A phenylalanine near the C-terminus of ribosomal protein uL23 from Bacilli lies at the centre of this binding site, touched by all three binding loops of a 117-residue nanobody. The structures and outcomes described here are computed predictions, plausible but unverified by experiment.

Target sequence: MDARDIIKRPVVTEESTSILDDKKYTFEVDTRATKTQVKYAIEEIFDVKVAKVNVMNYKGKLKRMGRYAGYTNKRRKAIVTVTADSKEIQFFEV

Starting nanobody: EVQLVESGGGLVQPGGSLRLSCVGSGRTFDFAVMGWYRQAPGQEPEFLARINFFGRTLYADSVKGRFTISRDLAKSTVYLQMDYLKPEDTAVYYCNARLPKRGEEAWGQGTQVTVSS

Predicted complex (target, then binder):
Amino acid sequence: MDARDIIKRPVVTEESTSILDDKKYTFEVDTRATKTQVKYAIEEIFDVKVAKVNVMNYKGKLKRMGRYAGYTNKRRKAIVTVTADSKEIQFFEV
Amino acid sequence: EVQLVESGGGLVQPGGSLRLSCVGSGRTFDFAVMGWYRQAPGQEPEFLARINFFGRTLYADSVKGRFTISRDLAKSTVYLQMDYLKPEDTAVYYCNARLPKRGEEAWGQGTQVTVSS
């Protein structure tokens, strides 16, 4: 799975913005991505060092499709903690 | 590849306001650091403002308090709101994107801003 397929987009909310000063950056990621996959994808895309990854799952809405039922709009977010001494941290710090 | 198109330039009176827009293309726009620069004839280019994809900003001292950079990720657009314009703000204004992969940069064609009575 390519790094850009793992890391979908930045998440910019009041909550995610409040932790930016702690070098914690929130991304929407592939729903099947592991912590390790997220870590290496961020390091590859941004050339930074990742200290920690926390992941969270969000359930979608339950929908019926004929005789099958399943959740829609499932999302997975990751909070990525980047080390303070990463040289290419500028994409996160500005 | 990323393409940038600036708009919103024009003629404005001293003390007036103007909002510049820069529309980007491509998937990598979401992770670009966006910036605005200007260049007056016979002068070196001047950095004005920069915004990353999480909304953090940096301003040159010369424009701090008068200019505001912002972006709308859903529209792939970055803005420069310019207030209290002075004749010395007259220049061609350029949008810039710095991409994460290999330090790649993209520049717009520029938009003219003229502040005159």

That residue, target Phe91, forms a hydrophobic surface with strand residue Pro10, helix residues Ile45 and Phe46, and its tail neighbour Phe92. Each design below edits the working design, the best so far, beginning with the starting nanobody.

## Design 1: F53M

Binder Phe53, in CDR2, rests against target Pro10, Phe27, Phe46, Phe91 and Phe92. The prediction for F53M is greatly improved binding.

Methionine keeps these contacts except Phe91, and binder Thr28 now meets target Arg4. A flexible chain probably fits this hydrophobic patch better than a rigid ring. This becomes the working design.

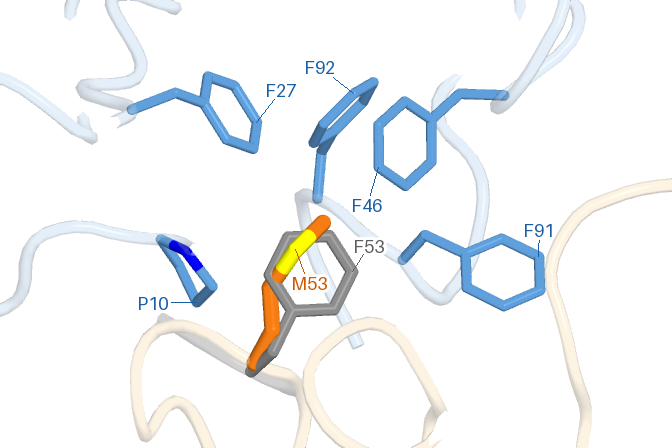
F53M, with the old side chain gray, the new one orange, and target Pro10, Phe27, Phe46, Phe91 and Phe92 blue. Only one of the repeated predictions is pictured each time, with dashes for its possible hydrogen bonds; only those that persist from model to model count as bonds in the text.

## Design 2: V33N+F54V+R56N

CDR1's Val33 touches target Phe91. In CDR2, Phe54 contacts target Pro10, Leu20, Tyr25, Phe27 and Phe92, while Arg56 meets Leu20 and Val94 and forms a salt bridge with Asp21. The predicted outcome is a large loss of affinity.

The binder shifts. Asn33 hydrogen-bonds to the target's Glu93 backbone, Val54 moves to Val12, Phe91 and Phe92, and Asn56 only grazes the tail. Lost packing and the broken salt bridge may both contribute. The edits are dropped.

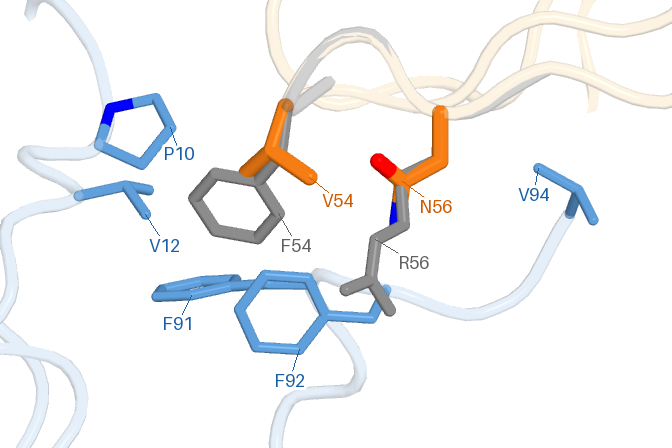
F54V+R56N near target Pro10, Val12, Phe91, Phe92 and Val94, with the old binder overlaid on the new pose.

## Design 3: F54L+R102P

Binder Phe54 covers the patch around target Leu20 and Tyr25, whereas CDR3's Arg102 has no lasting contact. These edits loosen the modelled grip considerably.

In a shifted pose, Leu54 meets target Pro10, Val12, Phe91 and Phe92, and Pro102 skims Asp47 and Lys87. Binder Phe31 loses target Arg9 and Pro10. Proline may also constrain CDR3, but the edits cannot be judged separately. Neither is kept.

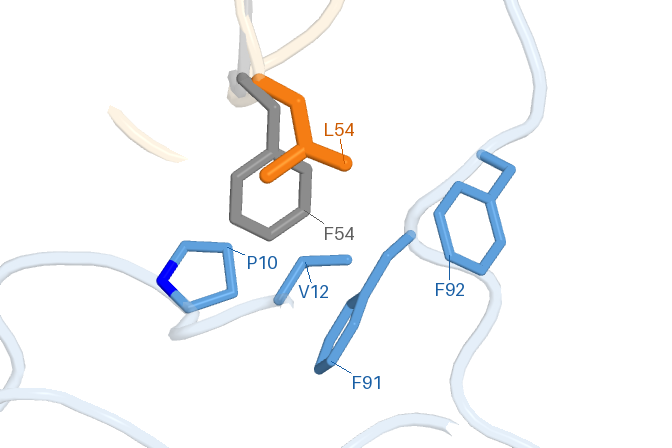
F54L near target Pro10, Val12, Phe91 and Phe92, with the old binder overlaid on the new pose.

## Design 4: R27Y+T28Y+L58K

In CDR1, Arg27 only brushes target Arg4 and Asp5, and Thr28 rests on Arg4. CDR2's Leu58 grazes target Val94. With the three edits in place, predicted binding is stronger than for the working design.

Both tyrosines lie against target Arg4, and Tyr27 hydrogen-bonds to the Ile7 backbone. Lys58 finds no stable partner. Aromatic rings pair well with arginine's flat guanidinium group, a plausible source of the gain, though no edit is tested alone. All three carry forward.

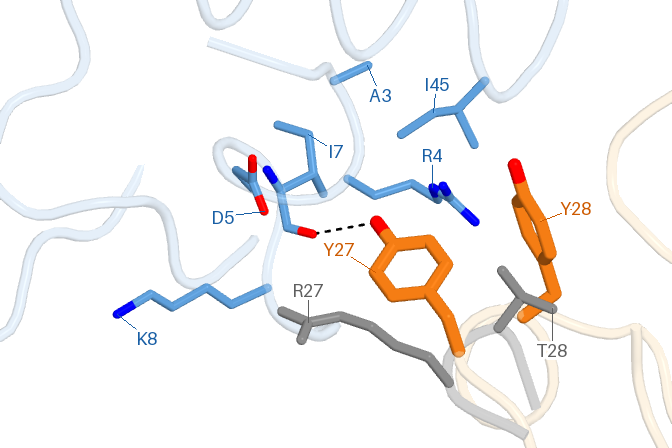
R27Y+T28Y beside target Ala3, Arg4, Asp5, Ile7, Lys8 and Ile45.

## Design 5: R50K+F54L

CDR2's Arg50 leans on target Val94, and Phe54 still occupies the patch around Leu20 and Tyr25. Binding is expected to decrease with this pair.

Lys50 adds a hydrogen bond to the Val94 backbone, and Leu54 moves toward target Val12 and Phe91 as the pose changes. Binder Tyr28 gains target Ala3, Glu44 and Ile45, but Tyr27 loses Arg4 and Ile7, and Val33 loses Phe91. The trade appears unfavourable here, and the pair is set aside.

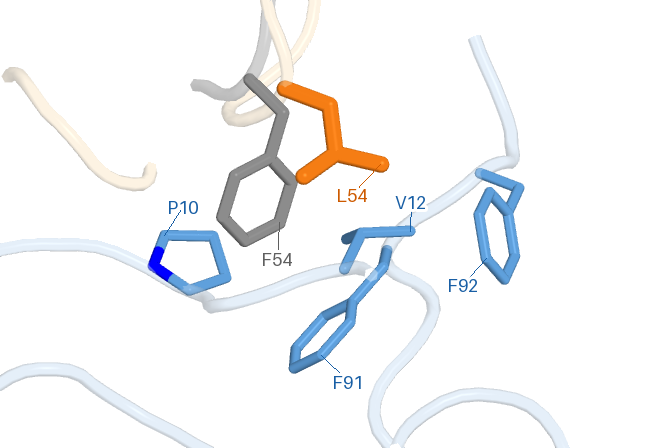
F54L among target Pro10, Val12, Phe91 and Phe92, with the old binder superimposed on the new pose.

## Design 6: M53F

Binder Met53 currently touches target Pro10, Phe27, Phe46, Phe91 and Phe92. Restoring phenylalanine is predicted to reduce affinity sharply.

The ring loses only Phe92, so contacts alone hardly explain the size of the drop. As in design 1, fit seems to matter more than hydrophobic bulk. Met53 stays.

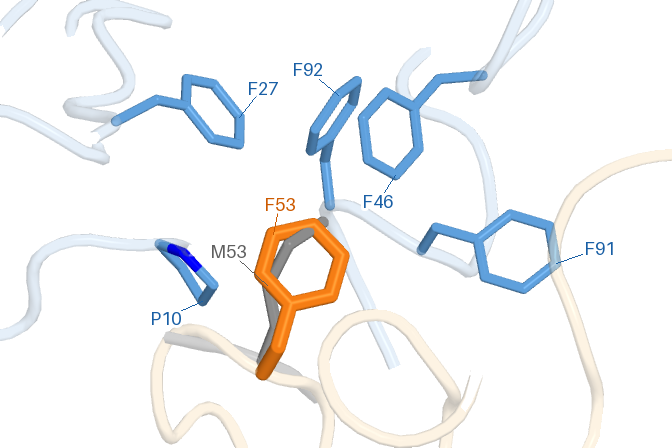
M53F against target Pro10, Phe27, Phe46, Phe91 and Phe92.

## Design 7: P100L

CDR3's Pro100 sits against target Ile45, Phe46 and Phe91. The prediction for P100L is severely impaired binding.

The variant cannot be placed reliably, so its contacts are unknown. Proline's compact ring may both fit this spot and hold the loop in shape. Pro100 is retained.

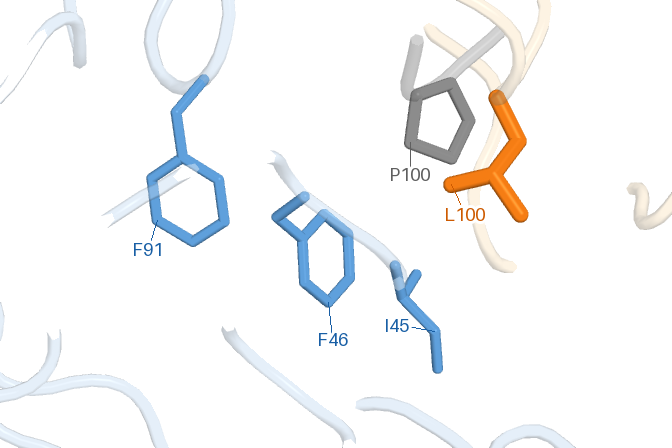
P100L beside target Ile45, Phe46 and Phe91.

## Design 8: F54L+R56Q

Binder Phe54 and Arg56 both reach target Leu20, and Arg56 also touches Val94 and pairs with Asp21. The predicted outcome is a gain of affinity.

The binder shifts again, placing Leu54 on target Pro10, Val12, Phe91 and Phe92, while Gln56 skims the tail. Binder Tyr27 loses target Arg4 and Ile7, and Phe31 loses Arg9, but Tyr28 gains Ala3 and a hydrogen bond to Glu44.

Design 5 has the same parent and also contains F54L, so the accompanying edit matters. The shifted pose may benefit from keeping Arg50, removing Arg56, or both. F54L+R56Q joins the working design.

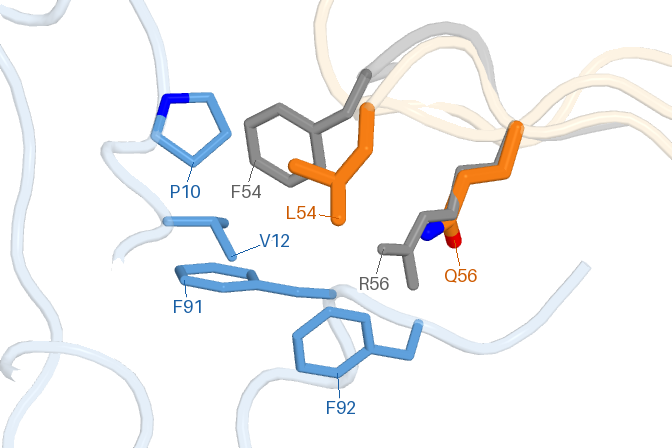
F54L+R56Q near target Pro10, Val12, Phe91 and Phe92, with the old binder overlaid on the new pose.

## Design 9: Y28D+D30E

Binder Tyr28 contacts target Ala3, Arg4 and Ile45 and hydrogen-bonds to Glu44, while Asp30 hardly reaches Lys8. These edits greatly loosen the modelled grip.

No dependable pose emerges. A likely cause is the replacement of a broad ring by a negative charge near target Glu44, although D30E may contribute. Both are discarded.

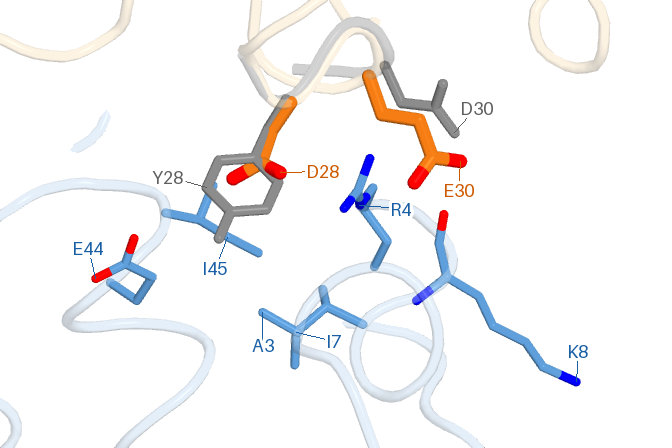
Y28D+D30E laid onto the earlier pose, near target Ala3, Arg4, Lys8, Glu44 and Ile45.

## Design 10: Y28L+L54I+R102D

Binder Tyr28 spans the target's helical residues around Arg4 and Glu44, Leu54 covers Pro10, Val12, Phe91 and Phe92, and Arg102 now rests on Lys87. With these edits in place, predicted binding is much weaker.

Leu28 retains only Ile45, Ile54 keeps leucine's partners, and Asp102 scarcely reaches Lys87. Binder Gly26 and Tyr27 pick up target Arg4, while Lys101 loses Asp47. Losing tyrosine's reach and hydrogen bond plausibly accounts for part of the drop. The working design stands.

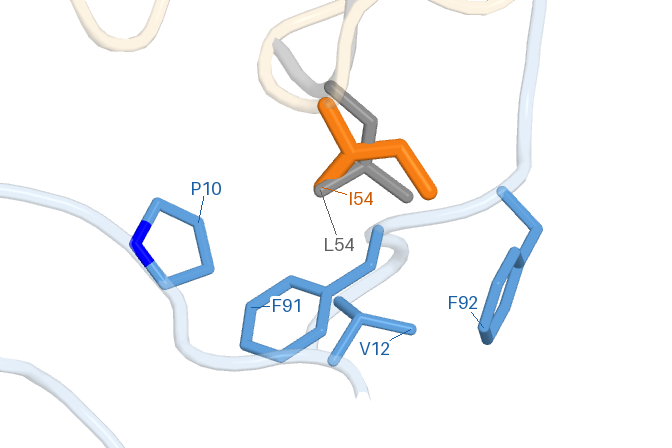
L54I against target Pro10, Val12, Phe91 and Phe92.

## Design 11: L54M+Q56D

Binder Leu54 lies on target Pro10, Val12, Phe91 and Phe92, while Gln56 lightly touches the tail. Binding is expected to decrease relative to the working design.

Met54 loses Phe92 and Asp56 stays peripheral, although binder Asn52 gains a hydrogen bond to the Phe92 backbone. Poorer packing or an added charge near the acidic end of the target could be responsible. Neither edit is adopted.

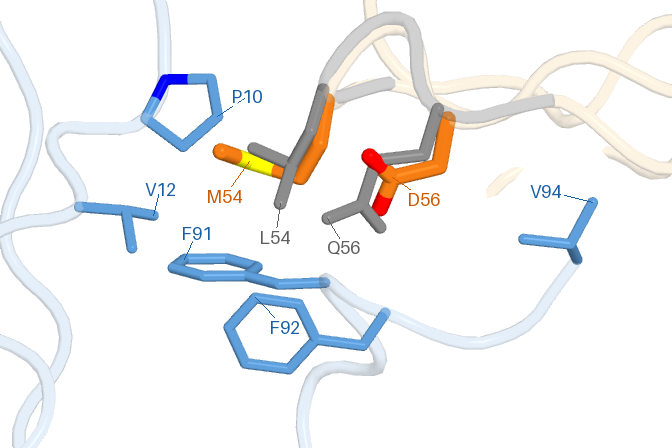
L54M+Q56D beside target Pro10, Val12, Phe91, Phe92 and Val94.

## Design 12: M53I+L54I+R102Y

Binder Met53 contacts target Pro10, Phe46 and Phe91, Leu54 covers the adjoining patch, and Arg102 meets Lys87. The combination is predicted to reduce affinity.

Ile53 loses Phe46, whereas Ile54 and Tyr102 keep their predecessors' partners. The shorter, branched isoleucine may lack methionine's reach at position 53, though that edit is not isolated. None is kept.

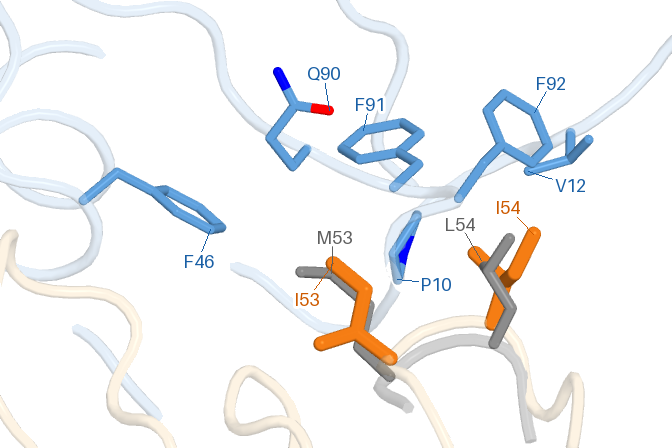
M53I+L54I among target Pro10, Val12, Phe46, Gln90, Phe91 and Phe92.

## Design 13: L54P

Binder Leu54 links target Pro10 and Val12 with Phe91 and Phe92. The prediction for L54P is strongly impaired binding.

Proline reaches only Val12 and Phe91, and binder Asn52 loses its hydrogen bond to the target's Glu93 backbone. The edit probably both removes packing and distorts CDR2. Leu54 remains.

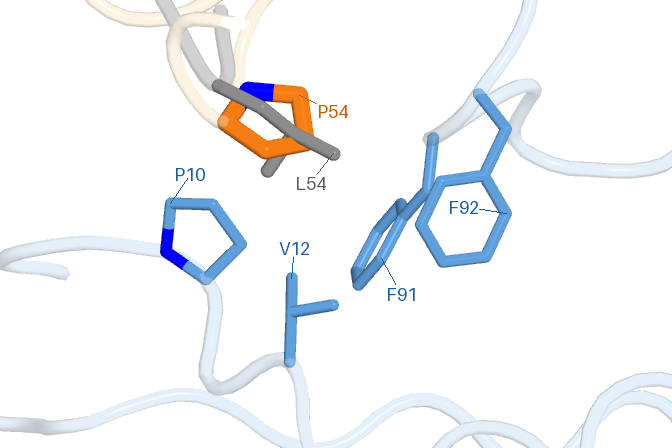
L54P against target Pro10, Val12, Phe91 and Phe92.

## Design 14: F31L+N52Y

CDR1's Phe31 nestles against target Ile7, Ile45 and Phe46. CDR2's Asn52 hydrogen-bonds to the backbone of target Phe91 and Glu93 and touches Val94. The predicted outcome is a large loss of affinity.

The binder's placement becomes uncertain. Tyrosine is probably too bulky to reproduce asparagine's close backbone bonds, and leucine offers less surface than phenylalanine. Either could matter, and both are dropped.

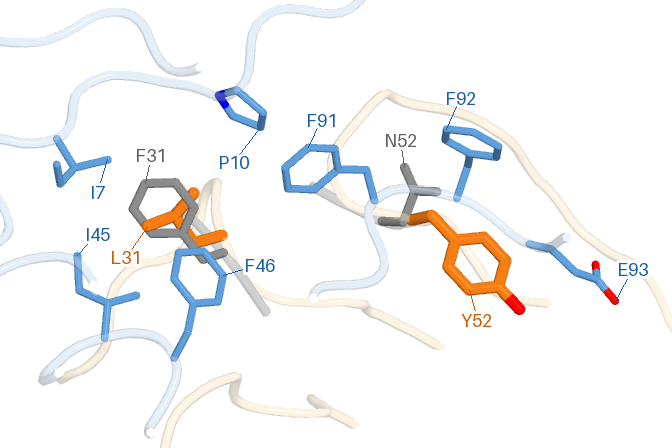
F31L+N52Y near target Ile7, Ile45, Phe46, Phe91 and Glu93.

## Design 15: F31H+M53V+K58Y

Binder Phe31 and Met53 share the hydrophobic surface around target Phe46, and Lys58 now touches Val94. These edits leave the modelled grip far looser.

No trustworthy pose is available to inspect. A more polar histidine and a shorter valine may cover that surface poorly, while the role of Tyr58 is unknown. The working design is unchanged.

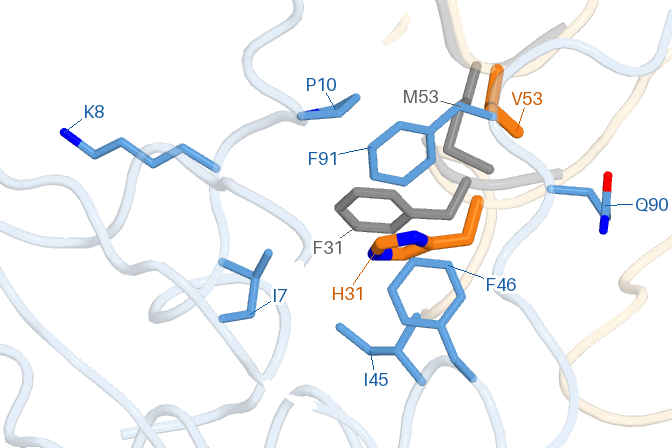
F31H+M53V laid onto the earlier pose, near target Ile7, Pro10, Ile45, Phe46 and Phe91.

## Design 16: Q56Y

Binder Gln56 makes only glancing contact with target Phe91, Phe92 and Val94. With Q56Y in place, predicted binding is about the same.

Tyr56 settles against target Phe92, and binder Asn52 gains a hydrogen bond to that residue's backbone. Extra contacts at this edge apparently add little, so Gln56 stays.

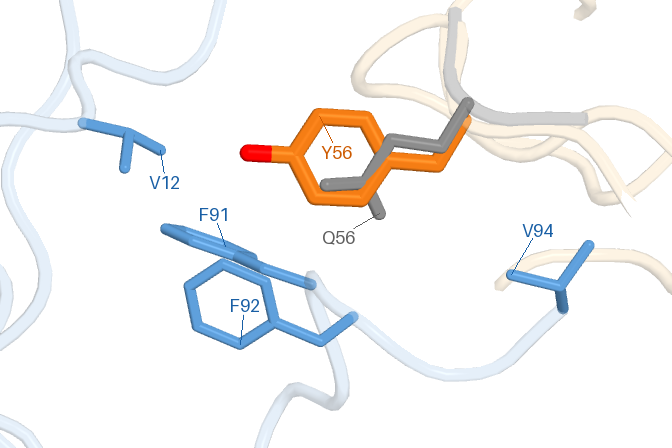
Q56Y beside target Val12, Phe91, Phe92 and Val94.

## Design 17: R50I

Binder Arg50 rests on Val94, the target's last residue, and in the current pose hydrogen-bonds to its backbone. Binding is expected to fall steeply with R50I.

Isoleucine still touches Val94, but its side chain cannot donate a hydrogen bond. This suggests that arginine's polar end is what matters. The edit is rejected.

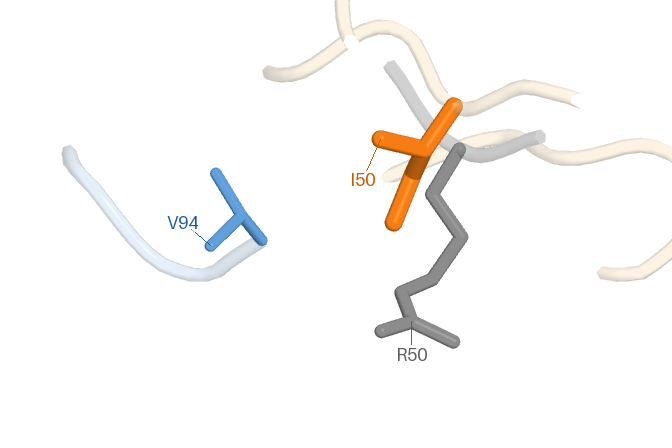
R50I next to target Val94.

## Design 18: R50M

Binder Arg50, with the same packing and hydrogen bond at target Val94, now becomes methionine. R50M is predicted to reduce affinity greatly.

Again the packing survives and the bond disappears. Since even a long, flexible chain is no substitute, hydrogen bonding and perhaps positive charge near the target's C-terminus appear important. Arg50 is retained.

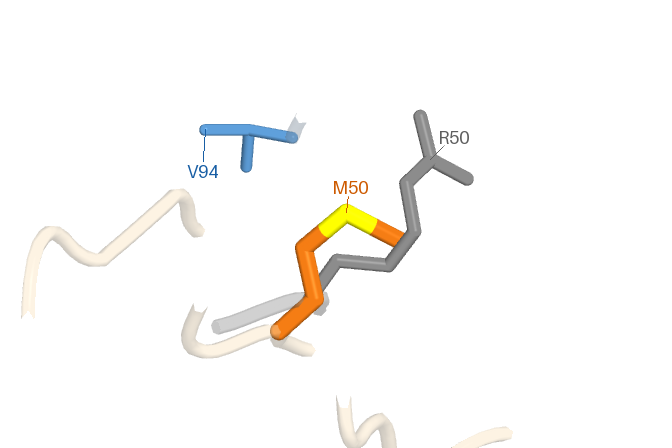
R50M next to target Val94.

## The final design and what the target favours

Design 8 is the best overall, carrying R27Y+T28Y+F53M+F54L+R56Q+L58K. It has a confidently modelled interface and is predicted to bind far better than the starting nanobody.

Final sequence: EVQLVESGGGLVQPGGSLRLSCVGSGYYFDFAVMGWYRQAPGQEPEFLARINMLGQTKYADSVKGRFTISRDLAKSTVYLQMDYLKPEDTAVYYCNARLPKRGEEAWGQGTQVTVSS

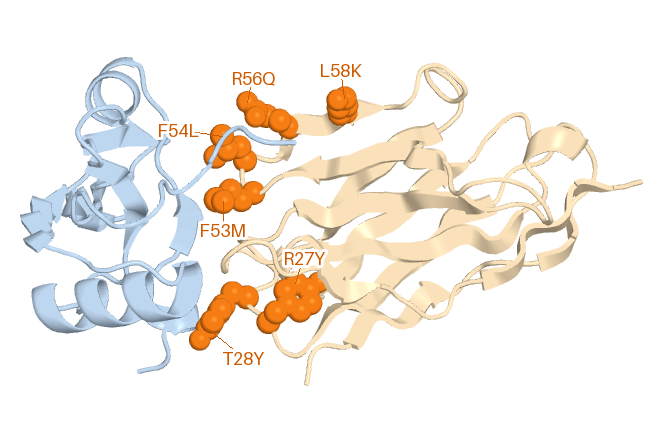
The final complex, with the target pale blue, the binder pale orange and the side chains that differ from the start as orange spheres.

The predictions favour a closely fitted hydrophobic centre. Flexible methionine at binder position 53 suits target Pro10, Phe46 and Phe91. Leucine at 54 suits Pro10, Val12, Phe91 and Phe92, though it comes out ahead only alongside Arg50 and Gln56. Binder Pro100 and Phe31 cover target Ile45 and Phe46, and Tyr28 adds a ring against Arg4 and a hydrogen bond to Glu44. The evidence for positions 28 and 31 comes only from combined edits.

Along the target's tail, the predictions favour polar side chains that bond to the backbone: arginine at binder position 50 and probably asparagine at 52. Position 56 accepts glutamine or tyrosine. They argue against purely hydrophobic residues at 50, phenylalanine at 53, proline at 54 and leucine at 100, and more tentatively against β-branched residues at 53 and acidic ones at 28 or 56.